The starting design is an antibody Fv that sits against the strands of a DUF4783 domain-containing protein from Pinibacter, with CDR-H3 lying across them and loops from both chains adding contacts. All structures and binding outcomes here are computed predictions, and none comes from an assay.

Target sequence: MKLSIIGLLLTVFLVVNRDPKPEVAEMDSIVTALKYGDAGMLSRFFDSRIDIELPDKSDNFSRVQAQMILKDFFTNNVVQDFEIKHKGEKSGSQYCIGILMTKSGKYRTTLFMKQKGDKQLLQEISFQFTE

Starting design: VH: QVQLQQSGPEVVKPGASVKMSCKASGYTFTDYAMHWVRQKPGQGLDWIGYIDPEDGDTDYDEKFKGKATLTSDTSTSTAYMELSSLRSEDTAVYYCARQKFGMVFLRILGYWGQGTLVTVSS VL: DIVMTQSPDSLAVSLGERVTMNCKSSQSLFDEETGTIDLAWYQQKPGQSPKLLIYWAELRNSGVPDRFSGSGSGTDFTLTISSVQAEDVAVYYCQQGYSGITFGGGTKLEIK

This is the structural model for those sequences.
């Protein structure tokens, strides 16, 4: 499934009017959204429903509910930075594990994206308090 | 809130079959694999297998192939396990357990049902 | 087939003591494709279902008290309880997730 985005610029010339699949760009956008605590930017990657785990609860939310839940989380945990620890891909799915650094502490953040059609969509995101 | 509610206890005779259920709620049923685990009285945990409700894919530990059959019903968010040709050594508590993450290869059992006791009595 | 060996089979400690229990796998549990160490720990209190404590060798699951910690890599893993409390009476199981699932035989913790 995966072709290097950078190494595929020549492929764009060979394929009529098809955008390359920018797995690096999608992950870069999610990392940026996490760095700014921007639930609205994150919501662009939500599936119709998303599973969210917070320290005190785990539940399934609609896109609108998920945006509100994450906005409240970032309001109560002002984000300073996000550091990627691991990322990978297997069987058409992508995951990322990182550390969300906030004024109220650090959270291990795990996110899981699944390929649906031509898009990578966020299926699950978790925050676990670590410090 | 993830919950797994298992069917009640069963008492059966040797040679019979039993089908038990695990009703899931609080999450998207088709996004997570459901595993089954056996615990014989006073003993440890034995993995039986899993089902991926999205496509019905299953895998079993070798010793349960032909013994256990895993199915699911996405319309009721319920996973099932059928055990066939029961013998007295199949007396155990049987748990369903949902994976913590939606990627099938991340085999971490994050949520567990209360267990179903199956007693095989001659 | 990955064999998981736990030791000791049982131990009894006083309240507030530090407890260490061990788990050894017959092969490395580091998965190069996922970048994870596929080792988890479970607690099973008397009459209850198992409960996930630690995953990927060292990460505490949500709601697990800070006194529980996991460590190790490769084939040798440790679960530590820094100050044992009465509610920690349980059997503790390690589990590999690298190839299928295999549980260790368990370590029973009692208060003396």

Binder residues carry H: for the heavy chain or L: for the light chain, and residues without a prefix belong to the target. Numbering is sequential along each chain and follows no antibody scheme.

In CDR-H3, H:Met103 rests on Ser93, Tyr95 and Phe112, while H:Lys100 forms a salt bridge with Glu53. H:Tyr32 hydrogen-bonds to Asp51 and Glu124. On the light chain, L:Glu33 pairs with Lys90 and L:Trp56 covers Ile97.

Variant 1 changes H:Gly102 to Leu and H:Phe105 to Arg in CDR-H3. The glycine backbone hydrogen-bonds to Glu124, and the phenylalanine lies against Lys90. Model output for the pair: impaired binding to the target. No reliable pose emerges. Arginine beside Lys90 could be repulsive, but the two effects cannot be separated.

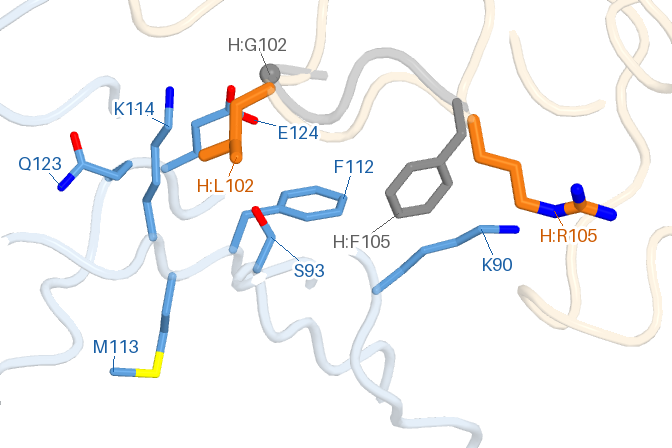
H:Gly102 to Leu and H:Phe105 to Arg near Lys90, Phe112 and Glu124, with old side chains gray, new ones orange and target residues blue. These views use one predicted model apiece and draw its polar contacts as dashes; only those that persist from model to model count as bonds in the text.

Variant 2 takes H:Tyr32 to Ala and H:Phe105 to Pro, replacing the ring on Asp51 and Glu124 and the ring on Lys90. Predicted affinity decreases relative to the running best, still the starting design. The binder cannot be placed with confidence, plausibly because two aromatic contacts go at once.

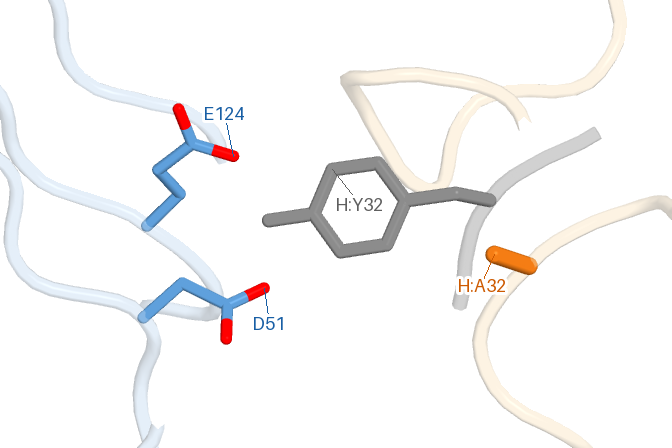
H:Tyr32 to Ala, beside Asp51 and Glu124.

Variant 3 makes H:Asp31 to Glu and H:Tyr111 to Asn. The aspartate sits near the like-charged Asp51, and the tyrosine grazes Glu53 and Ser58. This variant is thought to leave the binder less able to bind the target. Its pose is too uncertain to explain why, though glutamate keeps the negative charge.

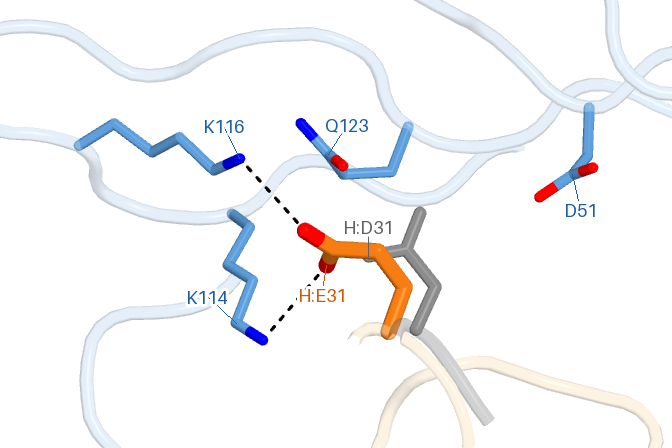
H:Asp31 to Glu, with Asp51, Lys114 and Gln123.

Variant 4 changes only H:Gly102 to Phe, where the backbone bonds to Glu124. Against the running best, it likely wins on binding. The backbone bond survives, and the new ring lies on Phe112 and Lys114, probably burying surface that glycine leaves open. Since a large side chain fits here, bulk alone seems not to explain variant 1. The replacement is carried forward.

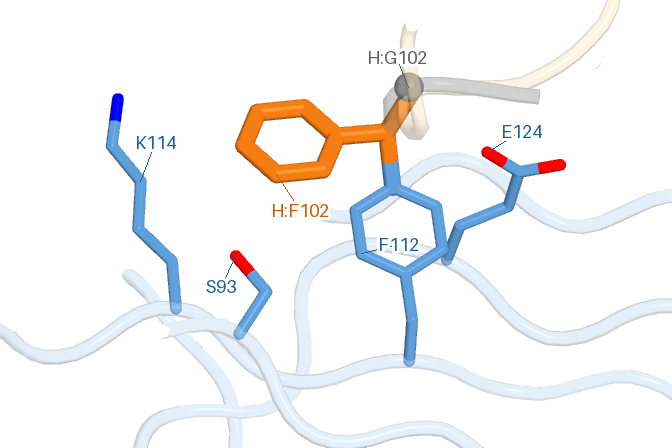
H:Gly102 to Phe, with Phe112, Lys114 and Glu124.

Variant 5 takes H:Tyr32 to Glu and H:Phe105 to Trp. In the running best, the tyrosine bonds to Asp51 and the phenylalanine touches Lys90 and Tyr95. Once both replacements are made, the binder is expected to grip the target far more loosely. No dependable pose results. Glutamate may be repelled by Asp51, and tryptophan may also fit poorly.

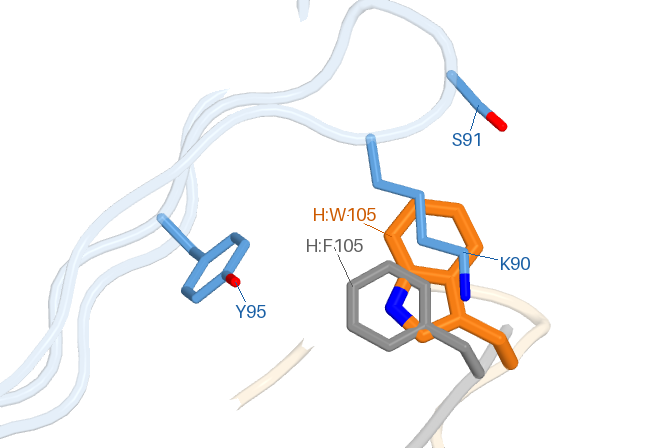
H:Phe105 to Trp, near Lys90 and Tyr95.

Variant 6 makes H:Val104 to Pro in CDR-H3 and L:Ile37 to Asp in CDR-L1. Neither old residue holds a steady target contact. Model output: greatly improved binding. The proline meets Lys90, while the aspartate has no consistent target partner. Elsewhere, H:Met103 gains Thr110, H:Phe105 gains Ile97, and L:Glu33 hydrogen-bonds to His86. Proline may stiffen the loop in a useful shape, but neither replacement is tested alone. Both are kept.

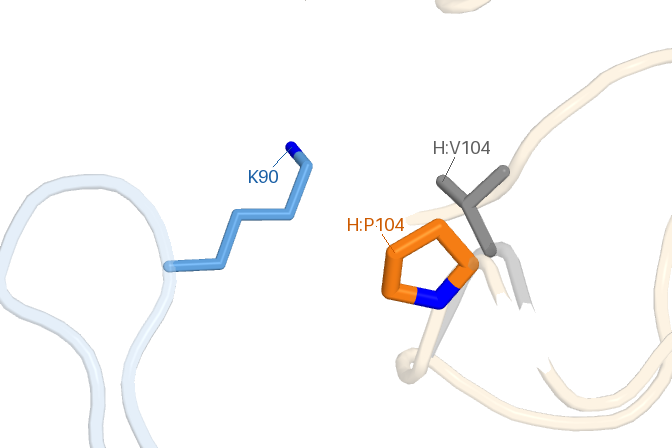
H:Val104 to Pro beside Lys90, with the old binder laid onto the new pose.

Variant 7 combines H:Gln99 to Asn, L:Asp38 to Ser, L:Asn61 to His and L:Tyr98 to Leu. Only L:Asn61, in CDR-L2, reaches the target, brushing Glu53 and Gln128. Computed affinity increases relative to the running best. The histidine hydrogen-bonds to Glu53 and the pose shifts. H:Gln1 and H:Tyr32 regain bonds to Asp59 and Asp51, respectively, while H:Asp52 and H:Glu54 lose salt bridges to Lys90. The new bond may help, but the credit belongs to the group, and all four are kept.

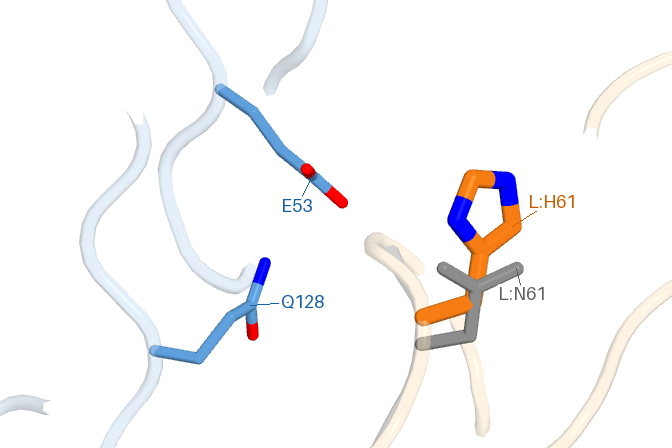
L:Asn61 to His, with Glu53 and Gln128.

Variant 8 makes H:Tyr27 to Trp, H:Tyr32 to Leu, L:Thr34 to Ser and L:Gly35 to Ala. H:Tyr32 bonds to Asp51 and Glu124, and L:Thr34 rests on Ile97. The other two only skim the target. Against the running best, this set likely loses heavily on binding. The model settles on no trustworthy pose, and the lost tyrosine bonds are one plausible cause among several.

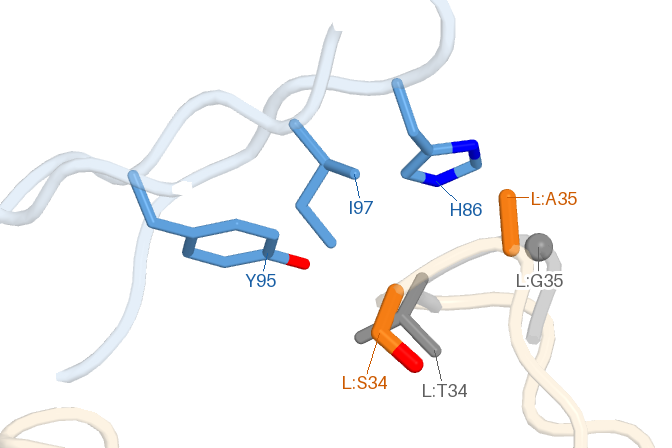
L:Thr34 to Ser and L:Gly35 to Ala near His86, Tyr95 and Ile97, with the variant laid onto the earlier design's pose.

Variant 9 changes H:Asp31 to Ala and H:Leu106 to Pro. The aspartate, though close to Asp51, now pairs with Lys114, and the leucine lies on Phe112. With these made, the binder is predicted to hold the target far more loosely than the running best does. Neither new residue keeps a steady contact, and H:Tyr32 stops packing against Glu124. Any relief of repulsion seems outweighed by the lost salt bridge and packing.

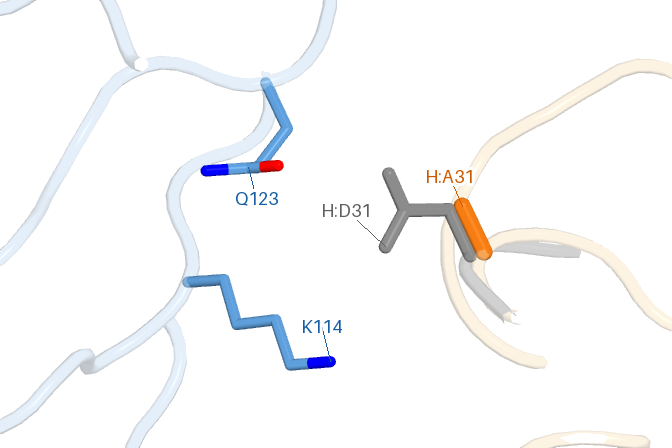
H:Asp31 to Ala, near Lys114 and Gln123.

Variant 10 changes only L:Thr34 to Asp, at the CDR-L1 contact with Ile97. Model output: severely impaired binding. The aspartate lies against Tyr95 instead, and the salt bridge from L:Glu58 to Arg108 disappears. Threonine's methyl group probably suits the nonpolar Ile97, whereas a carboxylate is costly to shield from water.

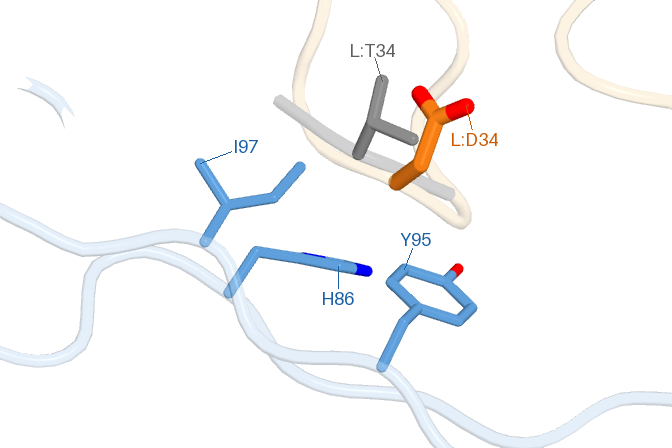
L:Thr34 to Asp, with His86, Tyr95 and Ile97.

Variant 11 combines H:Tyr27 to Leu, L:Glu33 to Leu, L:Tyr55 to Ile and L:Ser62 to Thr. Both tyrosines touch the target lightly, and the glutamate pairs with Lys90. The serine bonds to Glu53 and the backbone of Leu54, Pro55 and Lys57. Predicted affinity falls sharply relative to the running best. L:Ile55 meets Gln128, and L:Thr62 adds packing but keeps only Leu54 of those three backbone partners. Salt bridges to Lys90 and Arg108 vanish, so the added packing apparently fails to repay the lost polar contacts.

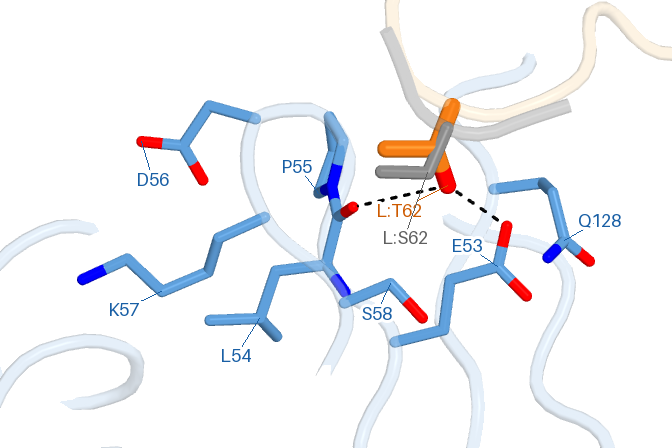
L:Ser62 to Thr, beside the target stretch from Glu53 to Ser58.

Variant 12 takes L:Tyr55 to Phe and L:Ser62 to Asp. The framework tyrosine grazes Glu53, Ser126 and Gln128, and the serine holds the backbone around Pro55. The pair is thought to leave the binder much less able to bind. No clear pose is found. Aspartate cannot donate serine's side-chain hydrogen bond and may be repelled by Glu53 and Asp56.

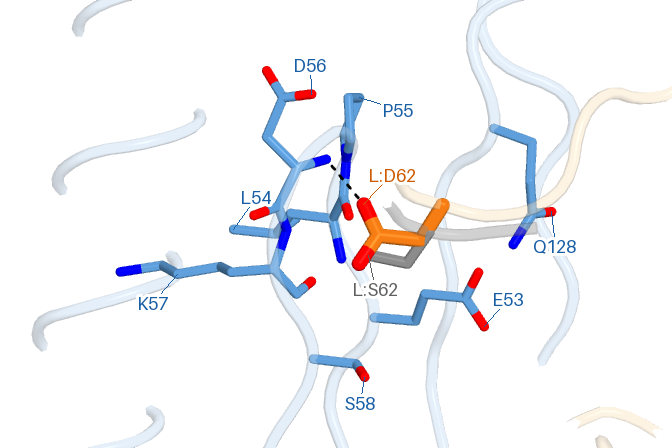
L:Ser62 to Asp, with Glu53, Pro55, Asp56 and Lys57.

Variant 13 makes H:Phe101 to Ser and L:Thr34 to Ala, where the old side chains rest on Phe112 and Ile97, respectively. Against the running best, it likely loses by a wide margin. The serine hydrogen-bonds to Glu124, and the alanine only brushes Ile97. New contacts appear, including a salt bridge from H:Arg98 to Asp51, but they seem a poor exchange for the nonpolar packing.

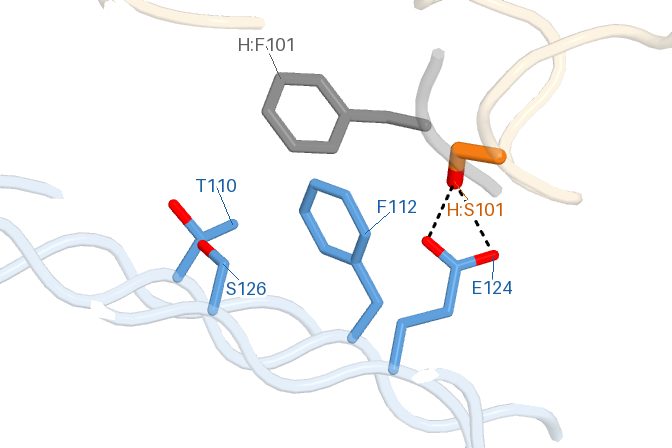
H:Phe101 to Ser, near Thr110, Phe112 and Glu124.

Variant 14 changes H:Tyr32 to Ala and H:Lys100 to Arg. The tyrosine bonds to Asp51 and Glu124, and the lysine pairs with Glu53. Once both are made, the modelled grip is far looser than that of the running best. Arginine bridges Glu53 and Glu124, but alanine makes no lasting contact, H:Phe101 leaves Phe112, and H:Phe102 leaves Lys114. Every variant lacking H:Tyr32 fares worse, which suggests that it matters, although it is never replaced alone.

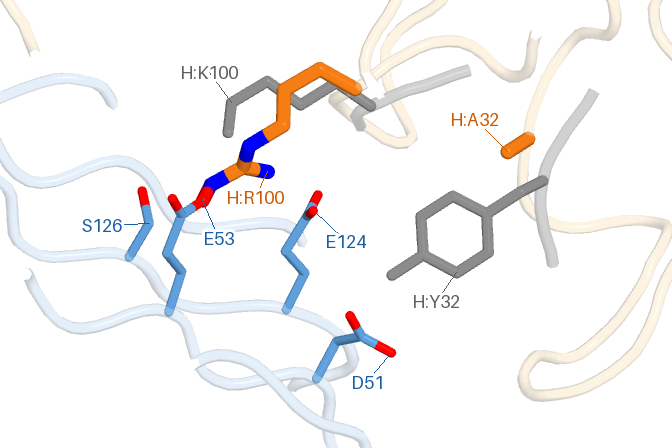
H:Lys100 to Arg and H:Tyr32 to Ala, with Asp51, Glu53 and Glu124.

Variant 15 makes H:Gly26 to Arg and L:Tyr55 to Phe. The CDR-H1 glycine skims Asp59 and Asn60, and the tyrosine skims Glu53, Ser126 and Gln128. Model output: improved binding. The arginine's contacts remain slight, while L:Phe55 and L:Leu59 both settle against Gln128. Losing the hydroxyl may let the ring sit closer, though its effect is not isolated. The result also points to L:Asp62 as the likelier problem in variant 12. Both replacements are kept.

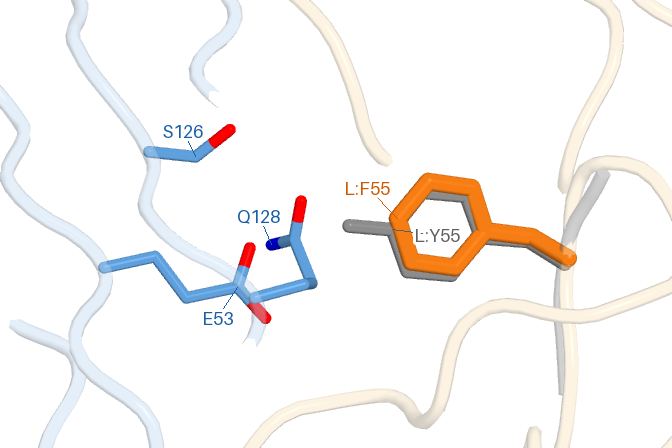
L:Tyr55 to Phe, with Glu53, Ser126 and Gln128.

Variant 15 is the overall best, with a confidently modelled interface and predicted binding far better than the start. It carries H:Arg26, H:Asn99, H:Phe102, H:Pro104, L:Asp37, L:Ser38, L:Phe55, L:His61 and L:Leu98.

Final design: VH: QVQLQQSGPEVVKPGASVKMSCKASRYTFTDYAMHWVRQKPGQGLDWIGYIDPEDGDTDYDEKFKGKATLTSDTSTSTAYMELSSLRSEDTAVYYCARNKFFMPFLRILGYWGQGTLVTVSS VL: DIVMTQSPDSLAVSLGERVTMNCKSSQSLFDEETGTDSLAWYQQKPGQSPKLLIFWAELRHSGVPDRFSGSGSGTDFTLTISSVQAEDVAVYYCQQGLSGITFGGGTKLEIK

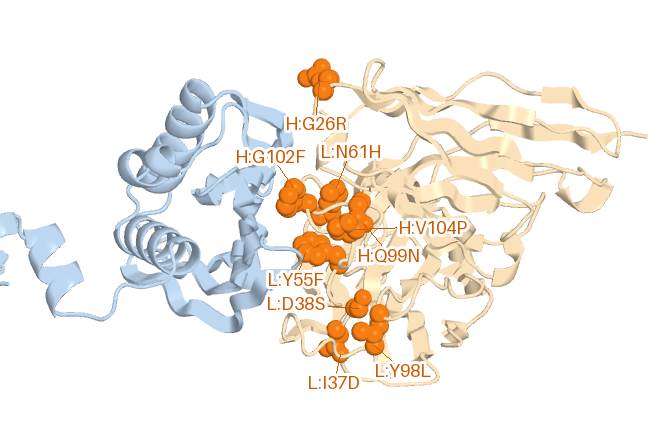
The whole final complex, with the target pale blue, the binder pale orange and side chains that differ from the start as orange spheres.

For this target, the predictions favor a largely nonpolar CDR-H3. H:Phe101, H:Phe102, H:Met103 and H:Leu106 gather on Phe112, and H:Phe105 covers Lys90 and Tyr95. The ring of H:Phe102 is the only gain traced to a single replacement, while H:Pro104 shares a large gain with L:Asp37.

Around that core, the acidic Asp51, Glu53 and Glu124 appear to want hydrogen-bond donors or positive charge, supplied by H:Tyr32 and H:Lys100. Lys90 and Lys114 take acidic partners in L:Glu33, H:Asp31 and H:Glu54. On the light chain, the predictions favor the methyl-bearing L:Thr34 on Ile97, the ring of L:Phe55 on Gln128, and the small hydroxyl of L:Ser62 by the backbone around Pro55. They argue against acidic replacements of L:Thr34 and probably of L:Ser62 and H:Tyr32, and against giving up established aromatic packing for an extra salt bridge.